# A nanobody against a DNA breaking-rejoining protein

The starting design is a nanobody (VHH) modelled against the strands and adjoining loops of a DNA breaking-rejoining protein from Pseudomonadota. All structures and binding effects described here come from computation, and none has been measured.

Target sequence, possibly a single domain: MKKILLLTLLFWLSGCTMNTTVEQTEVKPQMAEAQHFSGKITGYETANYPFFVKKGQNLNISMATFFPHAYFNILPPQGKEAIFNGSVQGDQFEGVAQETGKYQVQVYMMRAQARRNETIPYQLEIIVGHELPPIQ

Starting nanobody: QVQLQESGGGLVQAGGSLRLSCAASGSISSGWIMGWYRQAPGKEREFVAGITSDDDTNYADSVKGRFTISRDNDTVYLQMNSLKPEDTAVYYCAAHTFIPGATGSKYLYWGQGTQVTVSS

This is the structural model for those sequences.
């Protein structure tokens, strides 16, 4: 009888999980996050990939597709001008976030290709976080 | 590091067929795109056909209906039917891969090329 009560008290102490705030804090620290997306777009469609970042975090965003077909832009928070225009600057972005907030990767096709109403597959990777250790 | 080895090139008469193979070795991520490009003398390298790890395909207009890209695991094939003299070129296998890690950088690898010659 009293031994069962002792186990119940230990469960209540453990069950309180008084560190719910701690777990919540641990769930969303400034850890590096890698997200990989397989997608395809048709014609004039755009695909949008929102992600949250804090000022000072590193960004690494890369896309693979068949040449010369799909591109991506990076849109900063609050509808400001794109910080990366893939049709001009290429298929890989490495940089440091200048603002805190919700960014978007926007995948699209150039008008000449979009007019043909083709479907273009791509692979996209978004990494937000701290710098990698140096190689060597 | 990824290495690409092409095979199956050669000389063929117009209207004939060839099958190219590209074997990939080394570290490959779960997401990749592989394909074929070609370069004729005095011309720029141009896209021919591509396939993804999800089996999505795409073709240049000049080869649609004649060429078929396929794969078996990480080996990619190009079946070339109804070959024309203008298909004469060096055919290159290419792979876009992502290396696992915090950087996540995309990499582009090229094979050494295989000659395809289509005689009249």
């Amino acid at each position: 009888m009293k031994k069962i009560l002792l186990l119940t008290l230990l469960f209540w102490l453990s069950g309180c999980t008084m560190n719910t705030t701690v777990e919540q804090t641990e769930v969303k620290p400034q850890m590096a996050e890698a997200q990989h997306f397989s997608g395809k777009i048709t014609g004039y469609e755009t695909a949008n990939y929102p992600f949250f970042v804090k000022k000072g975090q590193n960004l690494n965003i890369s896309m693979a597709t068949f040449f010369p077909h799909a591109y991506f832009n990076i849109l900063p928070p609050q509808g400001k001008e794109a910080i990366f225009n893939g049709s001009v600057q290429g298929d890989q972005f490495e940089g440091v976030a200048q603002e805190t907030g919700k960014y978007q990767v926007q995948v699209y096709m150039m008008r000449a290709q979009a007019r043909r109403n083709e479907t273009i597959p791509y692979q996209l990777e978004i990494i937000v976080g701290h710098e990698l250790p140096p190689i060597q | 590091q990824v290495q690409l080895q092409e095979s199956g090139g050669g000389l063929v008469q117009a209207g004939g067929s060839l099958r190219l193979s590209c074997a990939a070795s080394g570290s490959i991520s779960s997401g990749w795109i592989m394909g074929w490009y070609r370069q004729a003398p005095g011309k720029e390298r141009e896209f021919v056909a591509g396939i993804t790890s999800d089996d999505d395909t795409n073709y240049a207009d000049s080869v649609k209906g004649r060429f078929t890209i396929s794969r078996d695991n990480d080996t990619v094939y190009l079946q070339m039917n109804s070959l024309k003299p203008e298909d004469t070129a060096v055919y290159y296998c290419a792979a876009h891969t992502f290396i696992p890690g915090a950087t996540g950088s995309k990499y582009l690898y090229w094979g050494q090329g295989t000659q395809v010659t289509v005689s009249s």

Residues are numbered sequentially along each chain, not by an antibody scheme. The binder's Ile33, Phe47, Thr52 and Asn58 gather around Phe66 in a target loop, while Phe98 of CDR3 lies across the target's strands. Salt bridges join binder Asp56, Asp61 and Lys106 to target Lys40, Arg116 and Asp91, respectively. Each round makes replacements in the incumbent, the best nanobody so far.

Round 1. What happens on changing Asp54 to Gly in CDR2? The replacement is predicted to weaken binding. Asp54 hydrogen bonds to target Ser38, and glycine has no side chain to offer. That loss may matter in this setting, but the variant's placement is too uncertain to tell.

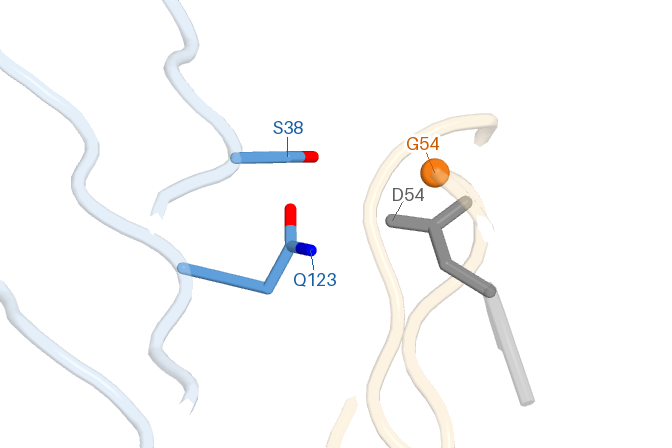
Asp54 to Gly near target Ser38 and Gln123, with the old side chain gray, the new one orange and target residues blue. Throughout, dashed lines are the polar contacts of just the one model drawn; the text goes by what most predictions agree on, which may be fewer bonds.

Round 2. How does the design fare with Gly31 to Asn, Asp54 to Gly and Thr103 to Gly, one in each CDR? It is expected to be a much weaker binder. In the incumbent, Gly31 grazes target His36 and Gln123, Asp54 bonds to Ser38, and Thr103 rests on Leu132 while its backbone bonds to Asn60. The variant has no reliable pose, and the larger loss cannot be assigned to one replacement.

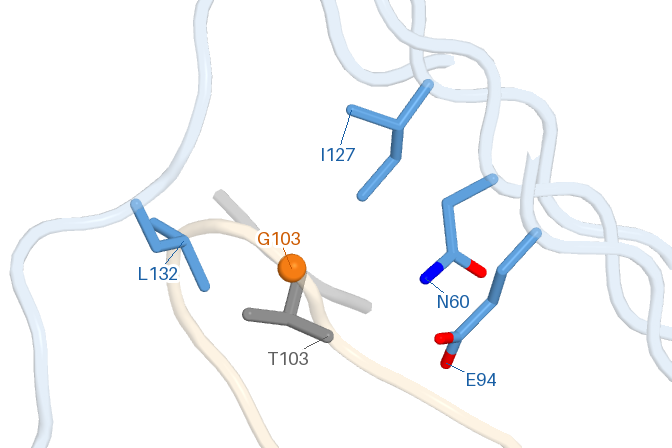
Thr103 to Gly, laid onto the earlier pose, near target Asn60 and Leu132.

Round 3. What follows from Asp56 to Lys in CDR2 with Phe98 to Leu in CDR3? The pair is predicted to be severely damaging, and its docking is unresolved. Lysine would put a positive charge where Asp56 pairs with target Lys40. Leucine would offer less surface to target His36, Ser62, Ala64, Gln123 and Glu125. Either could contribute.

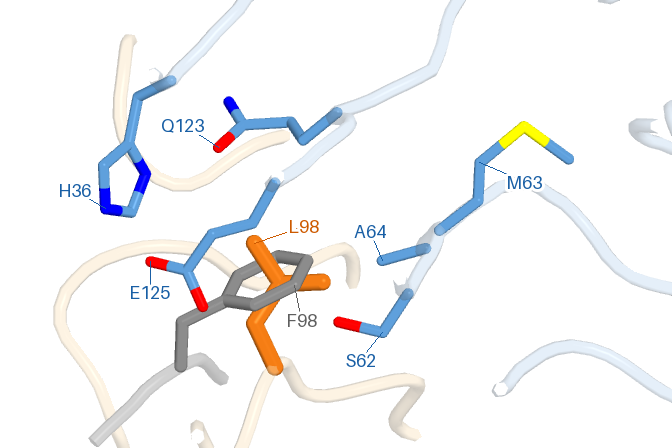
Phe98 to Leu among target His36, Ser62, Ala64, Gln123 and Glu125.

Round 4. Does it help to change Gly50 to Glu in CDR2 and Lys106 to Asp in CDR3? This is predicted to weaken binding greatly. Gly50 just reaches target Phe66, while Lys106 lies along Met63 and Ala64 and pairs with Asp91. Crowding near Phe66 and repulsion from Asp91 are plausible, though no dependable pose shows them.

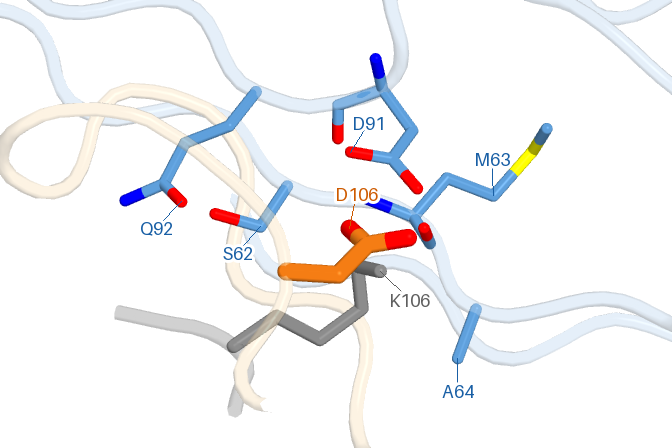
Lys106 to Asp, laid onto the earlier pose, beside target Met63, Ala64 and Asp91.

Round 5. What about Asp54 to Gly and Asn58 to Gly in CDR2, plus Ile99 to Met in CDR3? The result is expected to be a much stronger binder and becomes the incumbent. Gly54 bonds to target Ser38 through its backbone, Gly58 leaves Phe66 to brush Thr119 and Pro121, and position 99 still makes no lasting contact. Binder Ser30 and the Trp32 backbone gain hydrogen bonds to target His36 and Gln123, although Asp56 loses its salt bridge. Flexible glycines may let CDR2 settle differently. Since Gly54 alone fares worse, the benefit appears to need one or both companions.

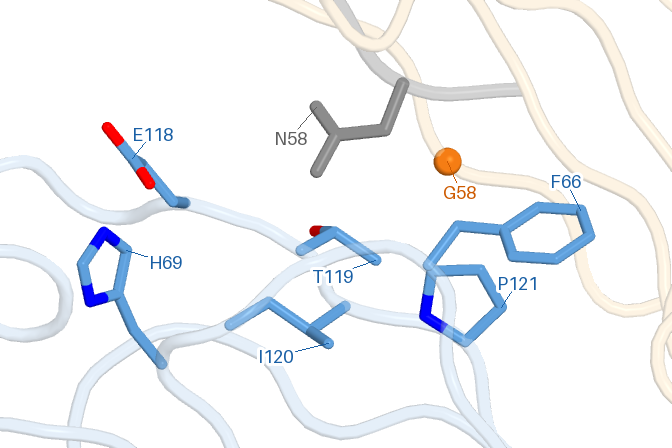
Asn58 to Gly near target Phe66, Thr119 and Pro121.

Round 6. How do Met34 to Trp in CDR1 and Gly50 to Tyr in CDR2 affect the design? Together they are predicted to be highly damaging. Both original residues skim target Phe66, and Gly50 also skims Pro121. Large rings may not fit here or may disturb the nanobody's own packing, but the variant cannot be placed with confidence.

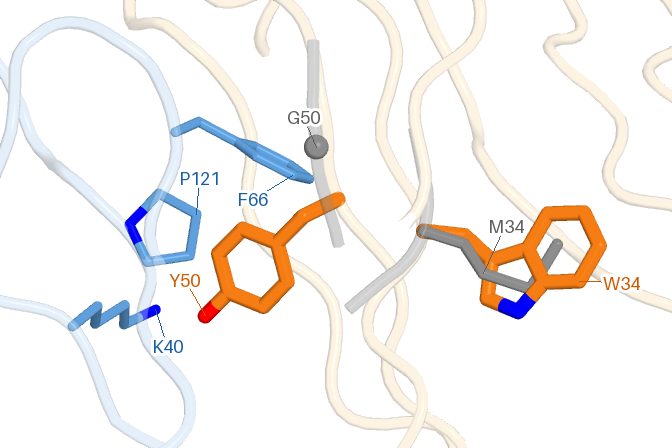
Gly50 to Tyr and Met34 to Trp with target Lys40, Phe66 and Pro121.

Round 7. What comes of Ser30 to Thr, Gly58 to Pro and Ala94 to Leu, spread across the CDRs? The combination is predicted to weaken binding. Pro58 settles against target Phe66 and Pro121, and binder Asp56 regains its salt bridge. However, Thr30 lacks serine's bond to target His36, and binder Leu94 and Tyr37 lose contact with Phe66. The losses seem to outweigh the gains.

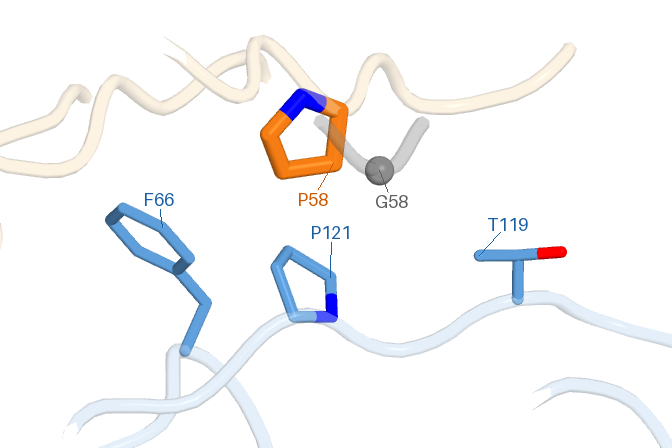
Gly58 to Pro beside target Phe66, Thr119 and Pro121.

Round 8. What does Phe98 to Ser do in CDR3? It is predicted to be damaging. The ring covers target His36, Ser62 through Ala64 and Gln123 through Glu125, whereas serine holds no consistent contact. Hydrogen bonds from binder Ser30, Trp32 and Gly54 also disappear, suggesting that the ring helps seat the other loops.

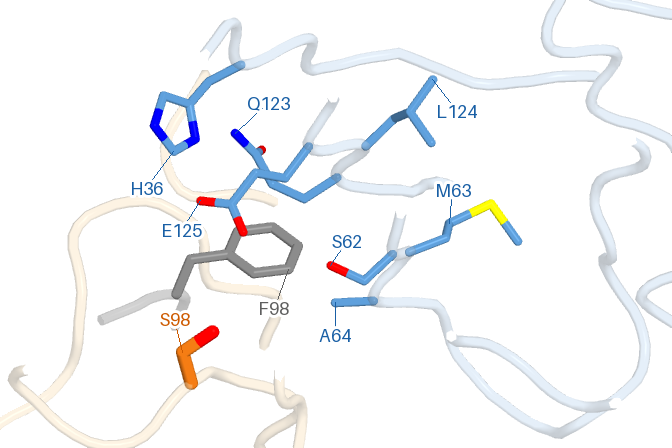
Phe98 to Ser over target His36, Ser62, Ala64, Gln123 and Glu125.

Round 9. Is anything gained from Gly35 to Arg in CDR1 and Ala102 to Lys in CDR3? This variant is expected to be a weaker binder. Where Gly35 only brushes target Phe66, arginine bonds to the Thr65 backbone. Lys102 gives up alanine's nonpolar contact with target Ile127 and scarcely reaches Glu125. The pose shifts, perhaps to accommodate the long side chains, and binder Ser30 and Trp32 lose their hydrogen bonds.

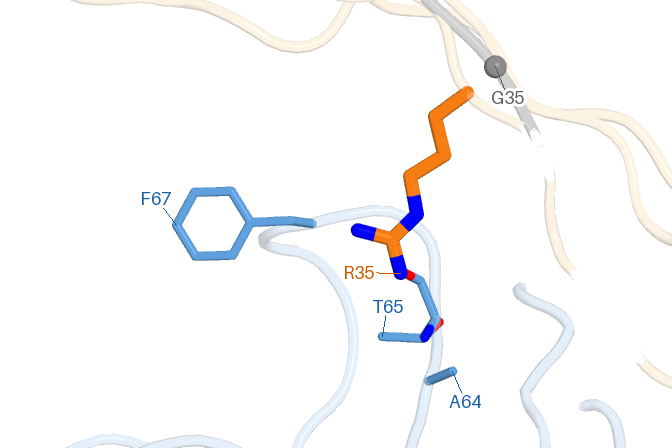
Gly35 to Arg near target Ala64, Thr65 and Phe67, with the old binder laid onto the new pose.

Round 10. How does Phe98 to Val compare with the incumbent? Valine is predicted to weaken binding. It keeps contact with target Ser62, Ala64 and Glu125 but misses His36, Met63, Gln123 and Leu124. Being hydrophobic is apparently not enough for so broad a patch.

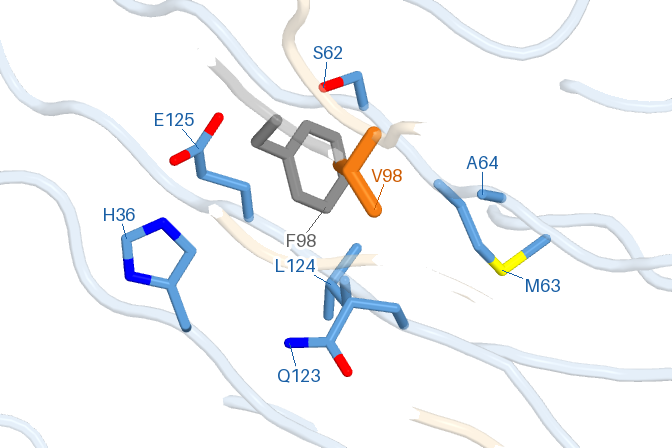
Phe98 to Val facing target Ser62, Ala64, Gln123 and Glu125.

Round 11. What is the effect of Thr52 to Val in CDR2 with Gly104 to Leu in CDR3? The pair is predicted to be very damaging and yields no trustworthy pose. Thr52 sits against target Pro121 and Tyr122, and the Gly104 backbone bonds to Gln92. Valine removes a hydroxyl, while leucine adds bulk and restricts the backbone. This round cannot separate those effects.

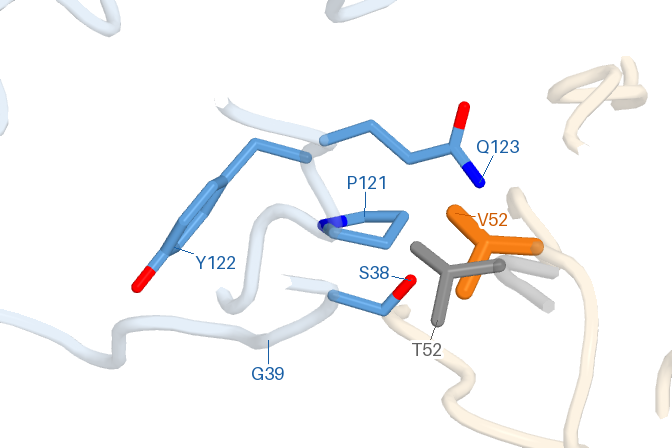
Thr52 to Val beside target Ser38, Pro121 and Tyr122.

Round 12. Where do Ser53 to Asp in CDR2, with Ala102 to Gln and Gly104 to Asp in CDR3, leave the design? It is expected to be a far weaker binder. Asp53 preserves serine's hydrogen bond to target Gln123, but Gln102 loses Ile127. Asp104 forfeits the backbone bond to target Gln92 and sits near Glu94, where the negative charges probably repel.

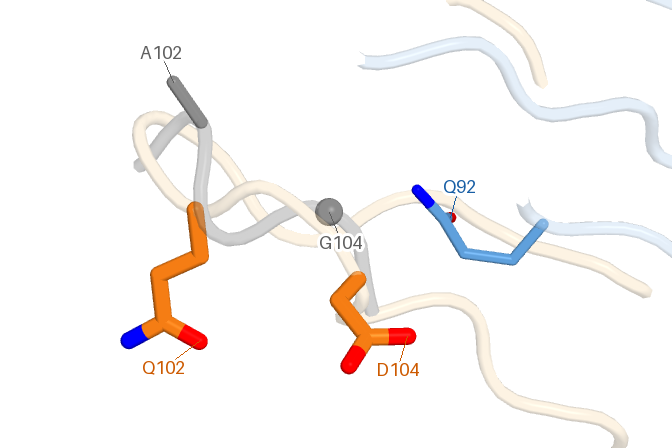
Gly104 to Asp and Ala102 to Gln with target Gln92, the old binder laid onto the new pose.

Round 13. What results from Gly31 to Asn in CDR1 and Ala102 to Tyr in CDR3? The pair is predicted to be advantageous, and both are carried forward. Asn31 turns a glancing contact with target His36 into close packing, although binder Ser30 loses its bond there. Tyr102 keeps target Ile127 and extends to Ala32 and Ala34, a nonpolar surface suited to a ring. Either replacement, or both, may supply the gain.

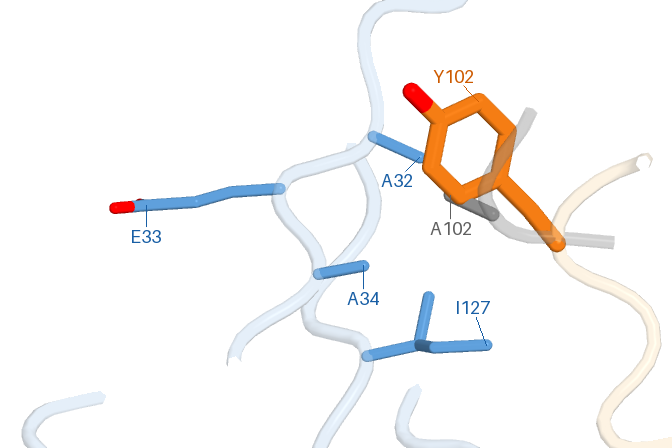
Ala102 to Tyr with target Ala32, Glu33, Ala34 and Ile127.

Round 14. How does the incumbent respond to Thr52 to Met in CDR2 and His96 to Ser in CDR3? These replacements are predicted to weaken binding sharply. Thr52 now bonds to target Ser38 and lies along Pro121 through Gln123, while His96 meets Ala64 and bonds to the Thr65 backbone. Methionine lacks the hydroxyl and serine may be too short, though the variant's own contacts are uncertain.

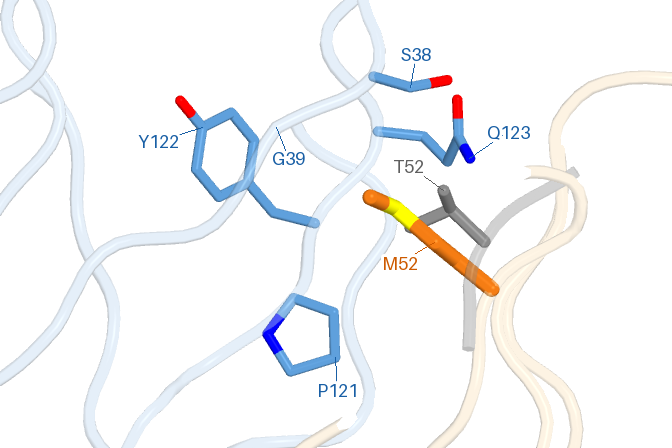
Thr52 to Met near target Ser38, Pro121, Tyr122 and Gln123.

Round 15. What happens with Ile33 to Phe in CDR1 and Ile51 to Val in CDR2? A much weaker binder is expected, with no well-defined placement. Ile33 nestles among target Ala64, Thr65, Phe66 and Pro121, where a ring might be too large. Ile51 hardly meets Pro121, but shortening it could alter the support for CDR2.

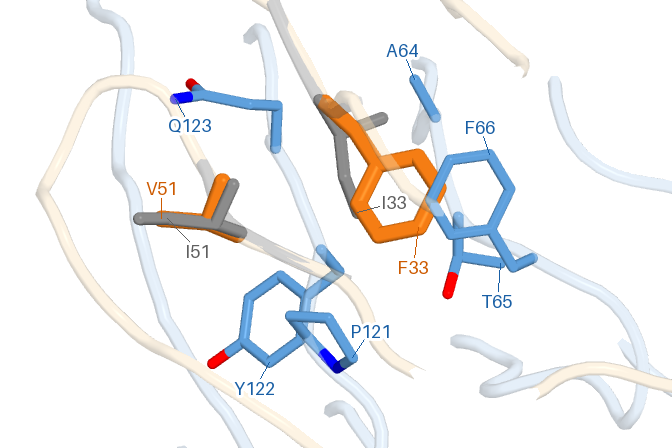
Ile33 to Phe and Ile51 to Val, laid onto the earlier pose, near target Ala64, Phe66 and Pro121.

Round 16. Does Tyr59 to Ser in CDR2 make a difference? It is predicted to strengthen binding and joins the incumbent. Both residues make the same backbone-to-backbone hydrogen bond with target Thr119, so local contacts do not explain the gain. The effect may be indirect, as binder Asn31 gains a bond to target Gln123 and binder Ile33 reaches target Tyr122.

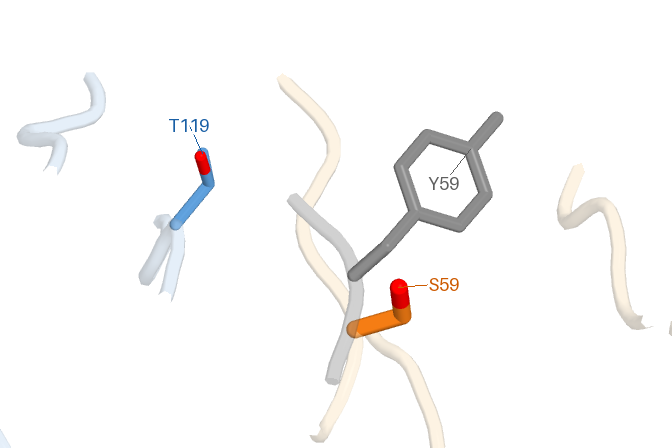
Tyr59 to Ser beside target Thr119.

Round 17. What does Phe98 to Ile bring? The replacement is predicted to be damaging. Isoleucine covers much the same patch, trading target Ser62 for Leu124, so its contacts alone explain little. Binder Asn31 loses its bond to target Gln123, though other hydrogen bonds form. A flat ring may fit these strands better than a branched chain.

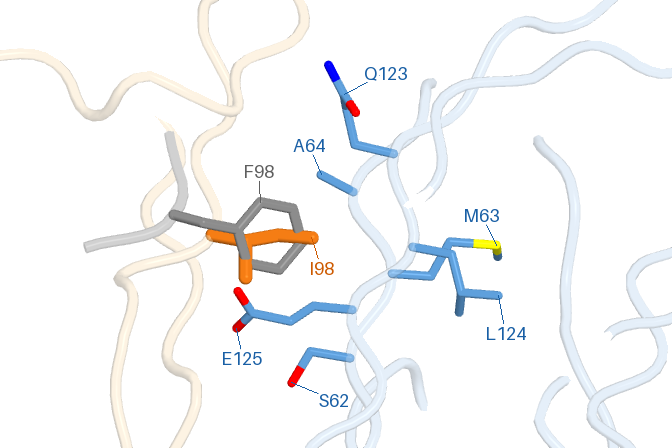
Phe98 to Ile over target Ser62, Ala64, Gln123 and Leu124.

Round 18. How does Tyr102 to Arg in CDR3 turn out? Arginine is predicted to weaken binding. It leaves target Ala32 and Ala34 and only skirts Glu125 and Ile127, forming no salt bridge. A flexible, charged side chain seems a poor match for this nonpolar patch.

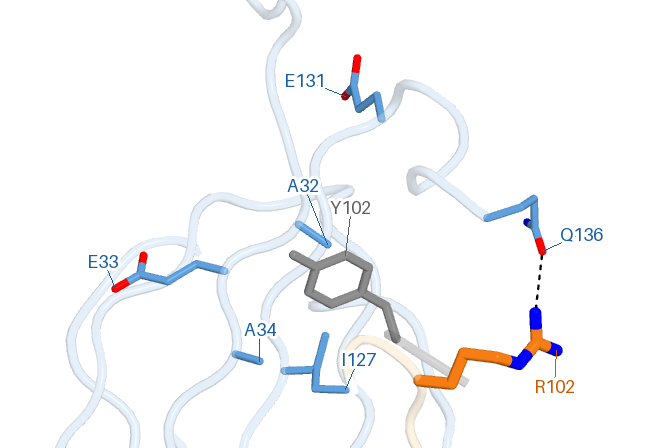
Tyr102 to Arg near target Ala32, Ala34 and Ile127.

The best design overall comes from round 16. It carries Gly31 to Asn, Asp54 to Gly, Asn58 to Gly, Tyr59 to Ser, Ile99 to Met and Ala102 to Tyr. Its interface is modelled with confidence, and it is expected to be a much stronger binder than the starting design.

Final nanobody: QVQLQESGGGLVQAGGSLRLSCAASGSISSNWIMGWYRQAPGKEREFVAGITSGDDTGSADSVKGRFTISRDNDTVYLQMNSLKPEDTAVYYCAAHTFMPGYTGSKYLYWGQGTQVTVSS

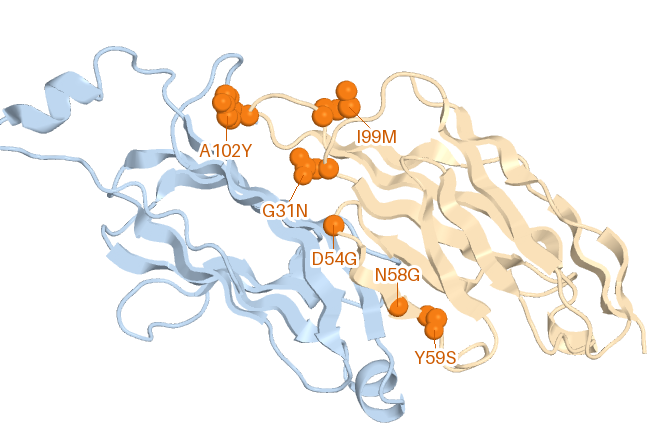
The final complex, with the target pale blue, the binder pale orange and side chains that differ from the start as orange spheres.

Against this target, the predictions favor aromatic rings in CDR3. Phe98, over target Ser62, Met63, Ala64, Gln123 and Glu125, outperforms serine, valine and isoleucine. Tyr102, on target Ala32, Ala34 and Ile127, outperforms arginine. Binder Ile33, Tyr37 and Phe47 supply hydrophobic packing around target Phe66, with His96 nearby on target Ala64.

The favored polar contacts join binder Asn31 to target His36 and Gln123, Thr52 and Asp56 to target Ser38, and Lys106 to target Asp91. Binder Ser59, Thr103 and Gly104 add backbone hydrogen bonds. Small residues suit CDR2, with serine at 59 and glycines at 54 and 58, although the glycines are supported only in combination with Met99.

The warnings are more tentative because they come from combined replacements. The predictions disfavor added bulk at binder positions 33 to 35, 50, 52 and 104, a positive charge facing target Lys40, and negative charges beside target Asp91 or Glu94.